# Side-chain replacements in a minibinder against an acyl carrier protein

The acyl carrier protein of Cyanidiaceae presents a site where exposed hydrophobic side chains lie among aspartates and glutamates. A binder has to cover the nonpolar surface without stripping water from carboxylates that it cannot pair. The structures and binding effects described here were all computed, and none was measured.

Target sequence: MTLITVARSVARLLRLGKQNSFGFCRRDGVAGSRDWSAEAGSGGSIYLDRNQVLERVLNVVRNFEKVDASKVTPDAHFVKDLALDSLDTVELVMAFEDEFAIEIPDAAAEKILSVADAVEYVANNAHAK

Starting minibinder, 68 residues: PSRERMRRKVRKLLLFIKRFIRRFPEEVRAVLDPRIDRIEYLADENGDYEEAYELARVLFRIVDALLQ

The binder initially faced the site mainly through helices 1 and 3. In each trial, a script made replacements in the parent sequence, meaning the best design up to that point. Residues belong to the binder unless assigned to the target.

## Trial 1: Glu50Met/Glu51Asp

Neither of these helix 3 glutamates had a steady partner on the target. Replacing them left the ranking essentially unchanged, and the parent sequence was kept. The new residues also made no lasting contact. The binder shifted, bringing Leu13 against target Met94 and breaking the salt bridge from Arg5 to target Asp98.

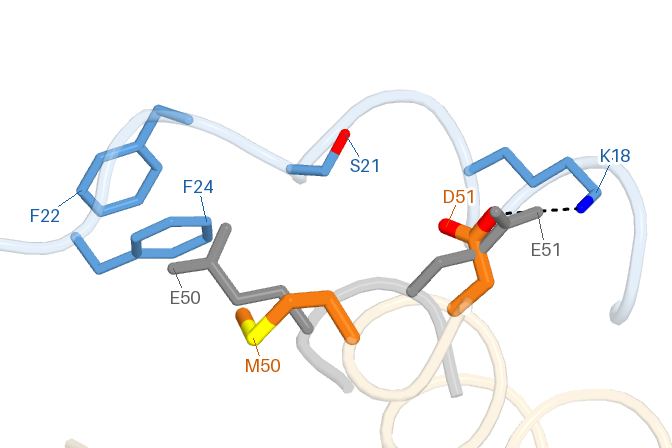
Glu50Met/Glu51Asp with target Lys18, Ser21, Phe22 and Phe24, showing old side chains in gray, new ones in orange and target residues in blue. In every panel, a dashed line is a polar contact in that particular model; the text follows the consensus of the predictions, so the two can differ.

## Trial 2: Lys12His/Phe60Met

Lys12 in helix 1 lay against target Met94, paired with target Glu97 and hydrogen-bonded to the backbone of target Ile104. Phe60 in helix 3 covered target Ser86, Leu87 and Val90. The variant ranked lower and was dropped. It could not be placed reliably on the target. A shorter, mostly neutral histidine would probably forfeit the salt bridge, but either replacement could have been responsible.

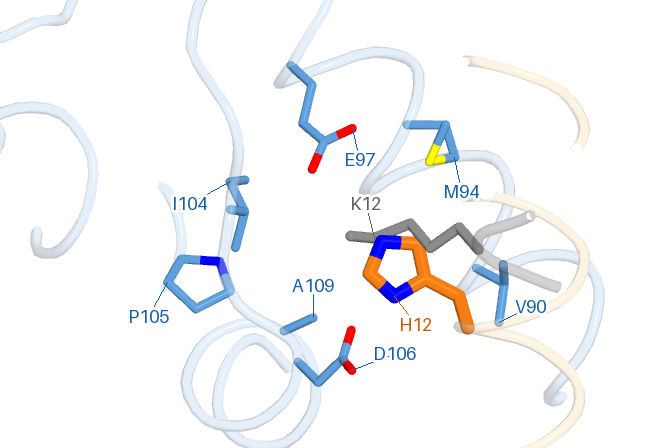
Lys12His with target residues including Met94, Glu97 and Ile104.

## Trial 3: Phe16Asn

The ring of Phe16 in helix 1 rested on target Val90, Asp106 and Glu110. Asparagine performed about equally in silico and was not adopted. It only grazed target Val90 and Asp106 in a shifted complex, suggesting that the ring's packing was dispensable.

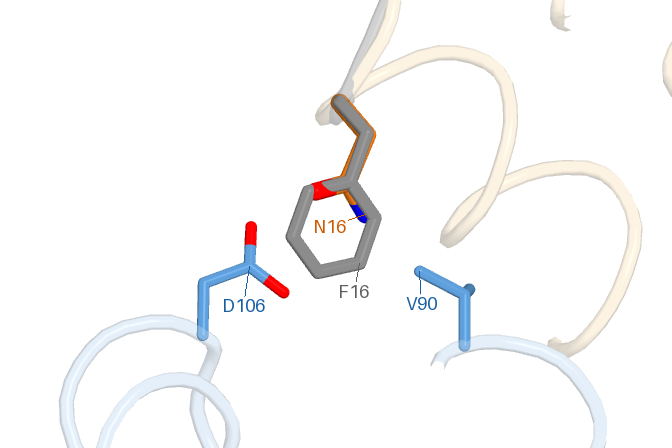
Phe16Asn with target Val90 and Asp106, the old binder overlaid on the new pose.

## Trial 4: Phe60Tyr

Here Phe60, which covered target Ser86, Leu87 and Val90, was replaced alone. The variant was predicted to bind more weakly and was discarded. No dependable binding geometry emerged, so it is only a conjecture that the added hydroxyl was costly to bury on this largely nonpolar patch.

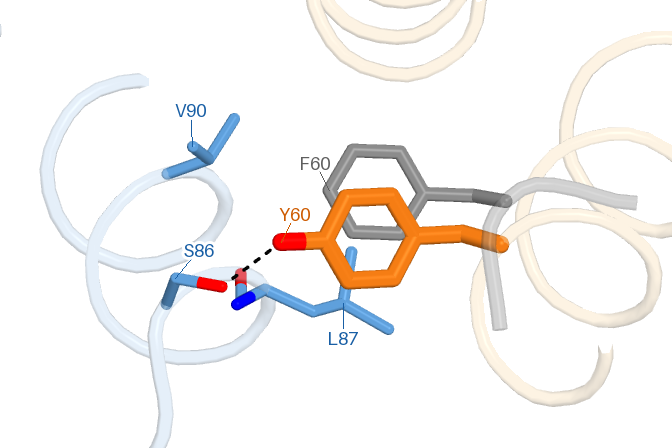
Phe60Tyr with target Ser86, Leu87 and Val90.

## Trial 5: Lys9Arg

Lys9 in helix 1 leaned on target Met94. With arginine the modelled interaction got stronger, and the replacement was carried forward. Arg9 kept that contact and added a salt bridge to target Asp98, while a shift brought Leu13 onto target Met94. The longer reach of arginine probably let it serve both the methionine and the carboxylate.

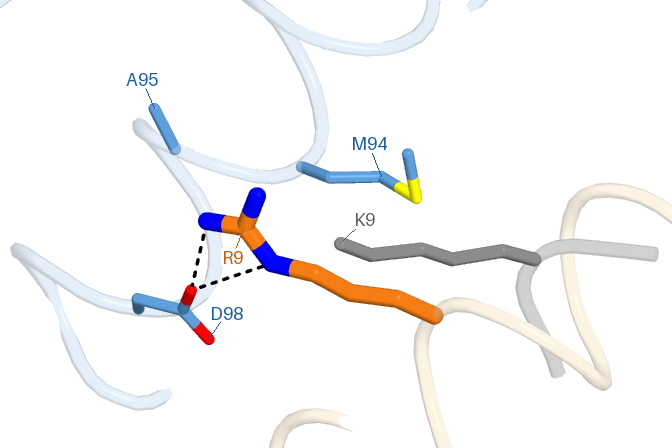
Lys9Arg with target Met94, Ala95 and Asp98.

## Trial 6: Pro1Ser/Phe20Lys

Neither the N-terminal Pro1 nor Phe20 in helix 1 touched the target consistently. The variant outperformed the parent sequence in silico and took its place. The binder moved, with Ser1 still free and Lys20 just brushing target Ser86. These contacts do not explain the gain, although extra positive charge may have suited the acidic surface.

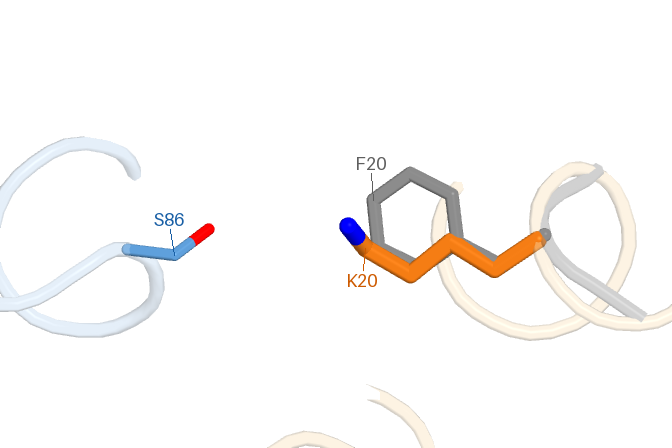
Phe20Lys with target Ser86, the old binder overlaid on the new pose.

## Trial 7: Leu15Asn

Leu15 in helix 1 made marginal contact with target Asp106. The asparagine variant ranked higher and became the parent sequence. Its contact was just as marginal after the binder shifted. A polar amide may have been a better neighbour for the carboxylate than leucine was.

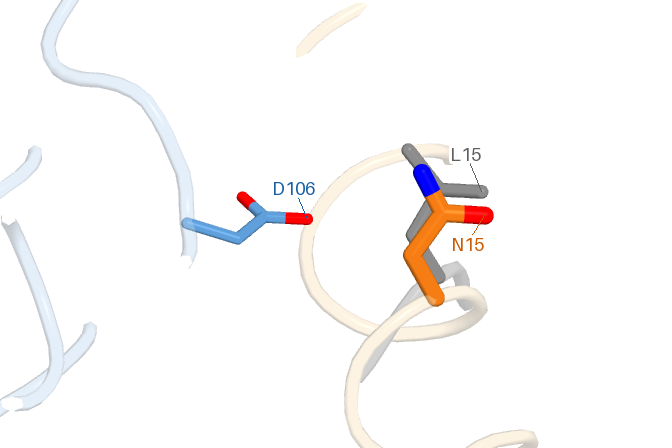
Leu15Asn with target Asp106.

## Trial 8: Met6Phe/Leu66Phe

Met6 in helix 1 had no regular target partner, whereas Leu66 in helix 3 sat against target Val6. The variant was expected to be a weaker binder and was set aside. Neither phenylalanine engaged the target steadily. The lost leucine contact is a plausible cause, though the replacements were not tested separately.

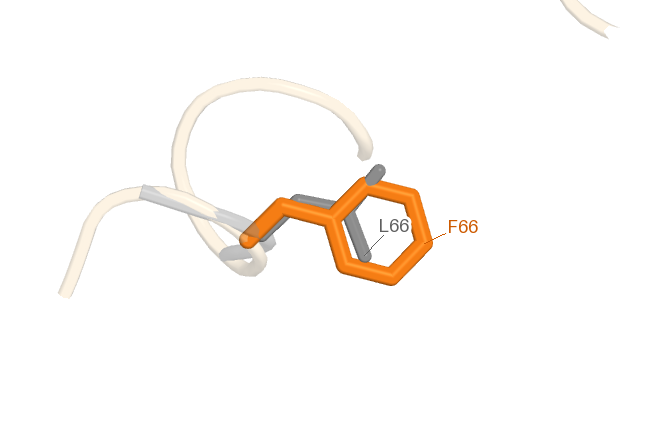
Leu66Phe, the old binder overlaid on the new pose, with no target residue near enough to draw.

## Trial 9: Asn15Arg/Ile62Ala

Asn15 skimmed target Asp106, and Ile62 in helix 3 rested on target Val10. This design was predicted to bind more tightly, and both replacements were retained. Arg15 lay along target Asp106 and formed a salt bridge with it. Ala62 still touched target Val10, and a shift brought Leu66 onto target Ala7. The new ion pair, a closer fit around alanine, or both may have contributed.

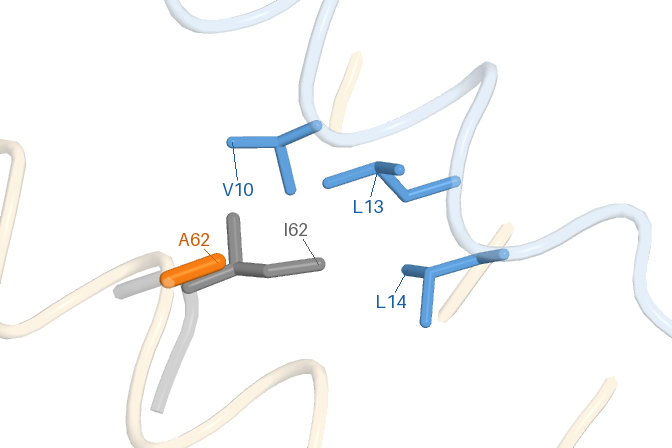
Ile62Ala with target Val10, Leu13 and Leu14.

## Trial 10: Phe16Arg/Arg19Glu

In helix 1, Phe16 contacted target Val90, Asp106 and Glu110, and Arg19 paired with target Glu110. The modelled interaction got weaker, so the parent sequence stood. Arg16 made only glancing contacts, and Glu19 made no stable ones. Because the ring had been dispensable earlier, charge reversal near target Glu110 is the likelier cause, though it was not isolated.

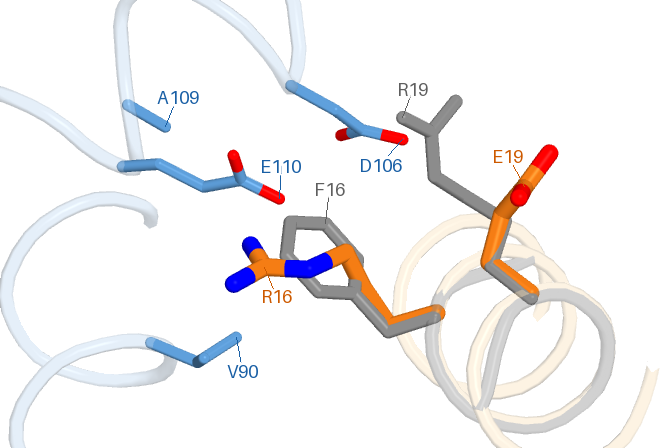
Phe16Arg/Arg19Glu with target Val90, Asp106, Ala109 and Glu110, the old binder overlaid on the new pose.

## Trial 11: Asp48Glu

The loop residue Asp48 had no persistent target contact. Lengthening it made no appreciable difference to the ranking, and the replacement was not kept. Glu48 was likewise unengaged, although Arg15 lost its packing against target Asp106.

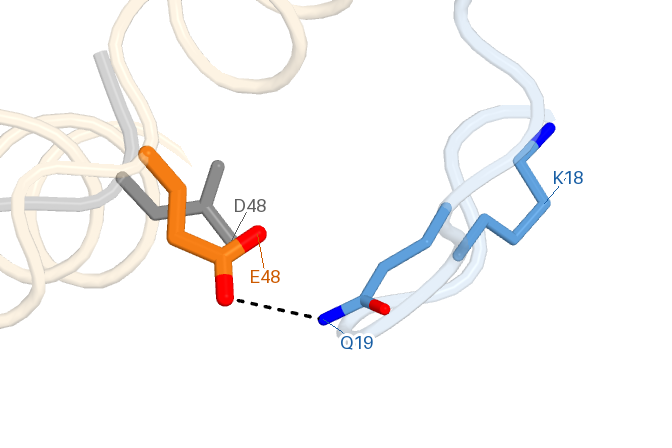
Asp48Glu with target Lys18 and Gln19.

## Trial 12: Glu27Met

Glu27 in helix 2 touched target Ile4. The methionine variant ranked about level with the parent sequence, which was retained. Met27 found no steady partner, and the shifted binder lost packing between Arg15 and target Asp106 and between Leu66 and target Ala7. The glutamate's contact apparently mattered little.

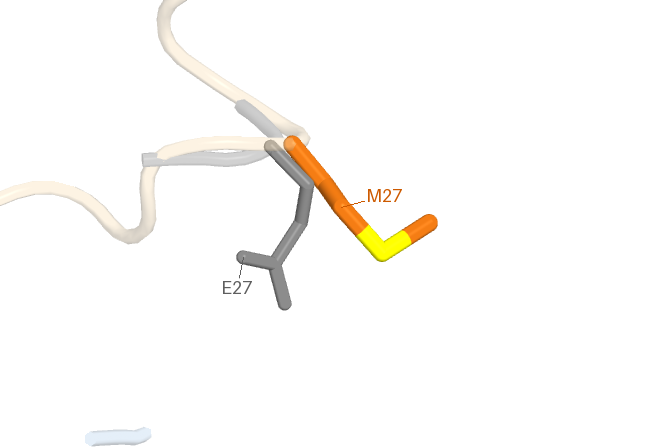
Glu27Met, the old binder overlaid on the new pose, with no target residue near enough to draw.

## Trial 13: Glu27Phe

The same glutamate, next to target Ile4, was exchanged for an aromatic residue. Predicted binding stayed much the same, and Glu27 remained. Phe27 reached target Leu3 and Val6, but Leu66 left target Val6 and Ala7, so one hydrophobic contact may have been traded for another.

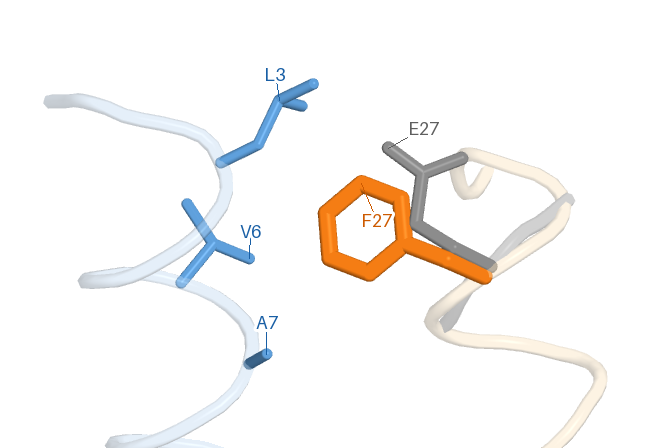
Glu27Phe with target Leu3, Val6 and Ala7, the old binder overlaid on the new pose.

## Trial 14: Arg15Lys

Arg15 held target Asp106 through packing and a salt bridge. The lysine variant ranked far lower and was rejected. Lys15 still touched the aspartate but formed no salt bridge. As the binder moved, Leu66 left target Ala7, while Lys12 gained packing on target Glu97 and Asp64 hydrogen-bonded to target Ser86. The result suggests that guanidinium geometry mattered here beyond charge alone.

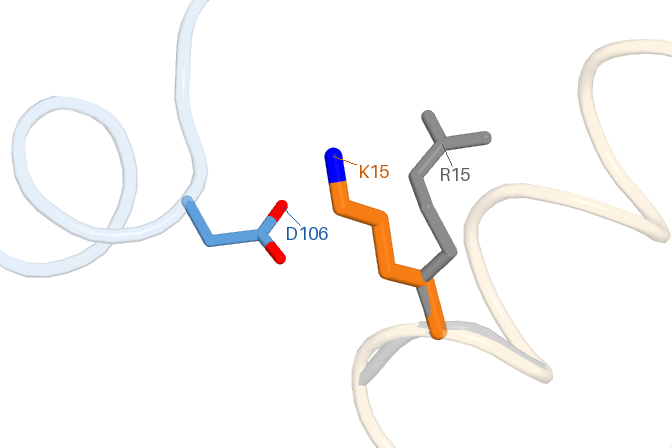
Arg15Lys with target Asp106, the old binder overlaid on the new pose.

## Trial 15: Glu51Asp/Glu54Lys

In helix 3, Glu51 grazed target Lys18, and Glu54 had no consistent partner. The pair was roughly neutral in silico and was not carried forward. Asp51 brushed target Gly17 and Lys54 stayed free, so both probably lay too far toward the periphery to matter.

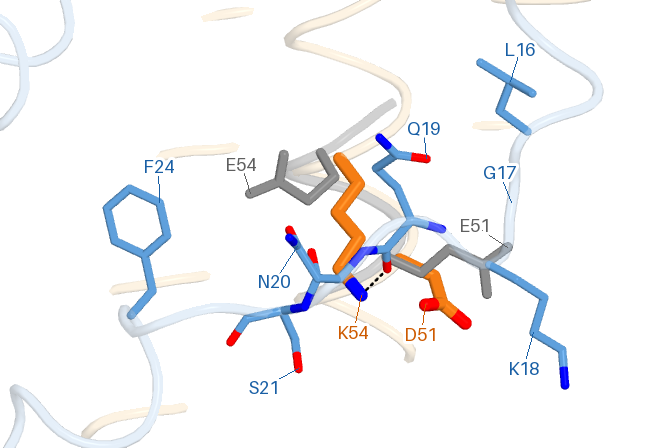
Glu51Asp/Glu54Lys with target residues including Gly17 and Lys18.

## Trial 16: Val31Trp/Phe60Trp

Val31 in helix 2 sat on target Ala7 and Arg8, and Phe60 on target Ser86, Leu87 and Val90. The variant underperformed in silico and was dropped. Trp31 moved to target Val10, while Trp60 kept the old partners and hydrogen-bonded to target Ser86. Despite further contacts gained elsewhere, Arg15 lost packing on target Asp106 and Leu66 on target Ala7. Either bulky ring may have pushed the binder into a poorer fit.

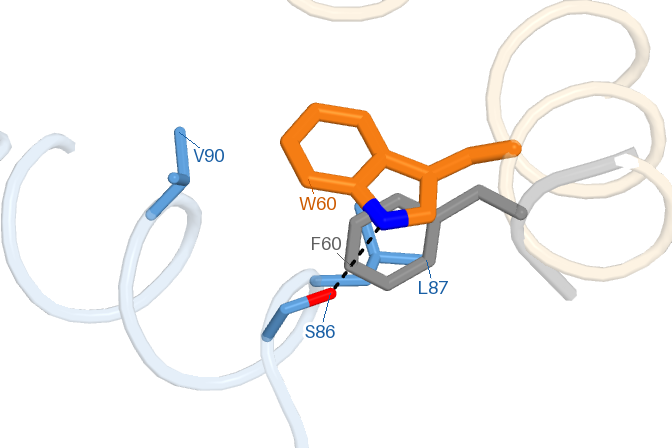
Phe60Trp with target Ser86, Leu87 and Val90.

## Trial 17: Arg19Lys/Arg35Phe

Arg19 paired with target Glu110. Arg35 in helix 2 lay on target Ala11 and Leu14, hydrogen-bonded to the backbone of that alanine and sat near the like-charged target Arg15. The ranking hardly moved, and the parent sequence stayed. Lys19 preserved the salt bridge, and Phe35 covered target Ala11, Leu14 and Arg15. Relief of repulsion may have offset the lost hydrogen bond.

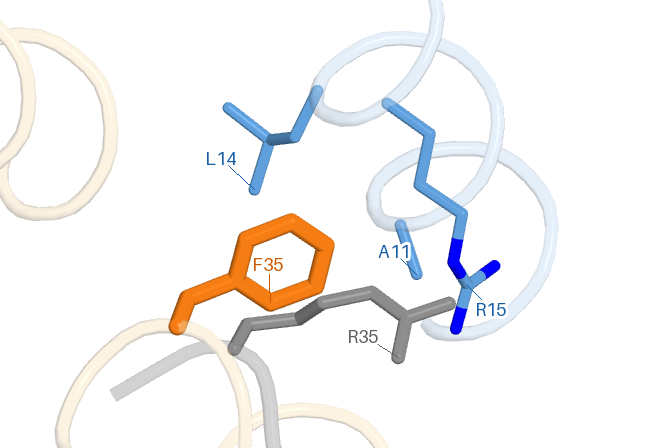
Arg35Phe with target Ala11, Leu14 and Arg15.

## Trial 18: Arg9Tyr/Glu51Gly

Arg9 rested on target Met94 and paired with target Asp98, while Glu51 skimmed target Lys18. The variant was predicted to bind about as well and was not adopted. Gly51 made no steady contact. Tyr9 lay against both of the arginine's partners and hydrogen-bonded to target Asp98, which probably stood in for the salt bridge.

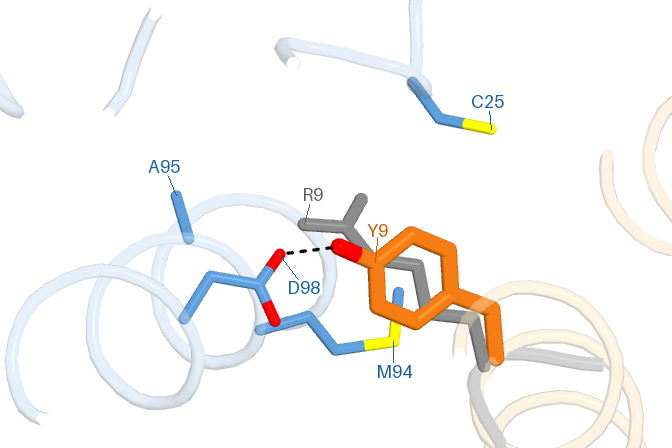
Arg9Tyr with target Cys25, Met94, Ala95 and Asp98.

## Trial 19: Tyr53Trp

Tyr53 in helix 3 hydrogen-bonded to target Glu91 and touched target Met94. Tryptophan was expected to give a weaker binder, so tyrosine was kept. Trp53 contacted both residues without the hydrogen bond, and the binder shifted, costing Leu13 its packing on target Met94 and Arg15 its packing on target Asp106. The missing hydroxyl or the added bulk could account for the loss.

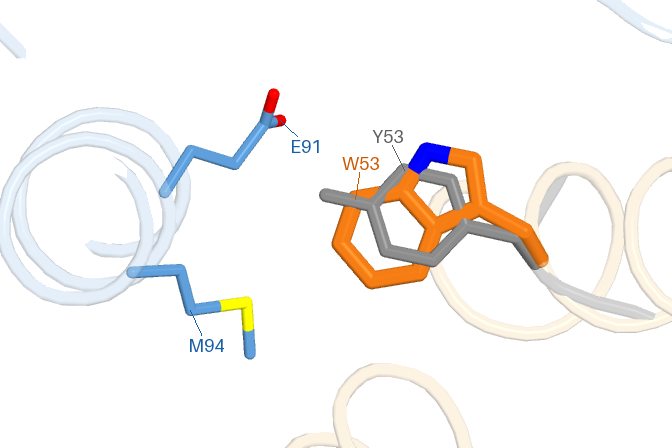
Tyr53Trp with target Glu91 and Met94.

## Final design: Pro1Ser/Lys9Arg/Leu15Arg/Phe20Lys/Ile62Ala

The best design was the one from trial 9. It ranked far higher than the starting binder, and its interface was predicted with confidence.

Final sequence: SSRERMRRRVRKLLRFIKRKIRRFPEEVRAVLDPRIDRIEYLADENGDYEEAYELARVLFRAVDALLQ

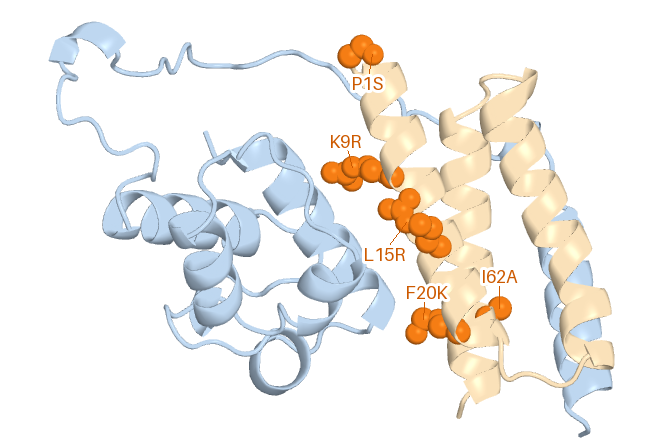
The final complex, with the target in pale blue, the binder in pale orange and side chains that differ from the start as orange spheres.

## What the predictions favor

The predictions favor a basic helix 1 facing the target's carboxylates: Arg5 and Arg9 at target Asp98, Lys12 at target Glu97 and Asp106, Arg15 at target Asp106, and Arg19 at target Glu110. Arginine was preferred over lysine at positions 9 and 15. In paired replacements, position 9 also accepted a hydrogen-bonding tyrosine, and position 19 accepted lysine.

Leu13 and Phe60 covered the nonpolar patch around target Leu87 and Val90, and no alternative tried at position 60 matched phenylalanine. Tyrosine was favored at position 53, opposite target Glu91. Arg57 paired with that same glutamate and Arg61 with target Asp85 and Asp88, though neither was varied. Ala62 and Leu66 supplied aliphatic packing on the target's N-terminal helix, while position 27 was tolerant.

The predictions argue against lysine at position 15, tyrosine at 60 and tryptophan at 53. With less certainty, because the replacements came in pairs, they also discourage removing Lys12, placing an acid at 19, or putting larger rings at 31, 60 or 66.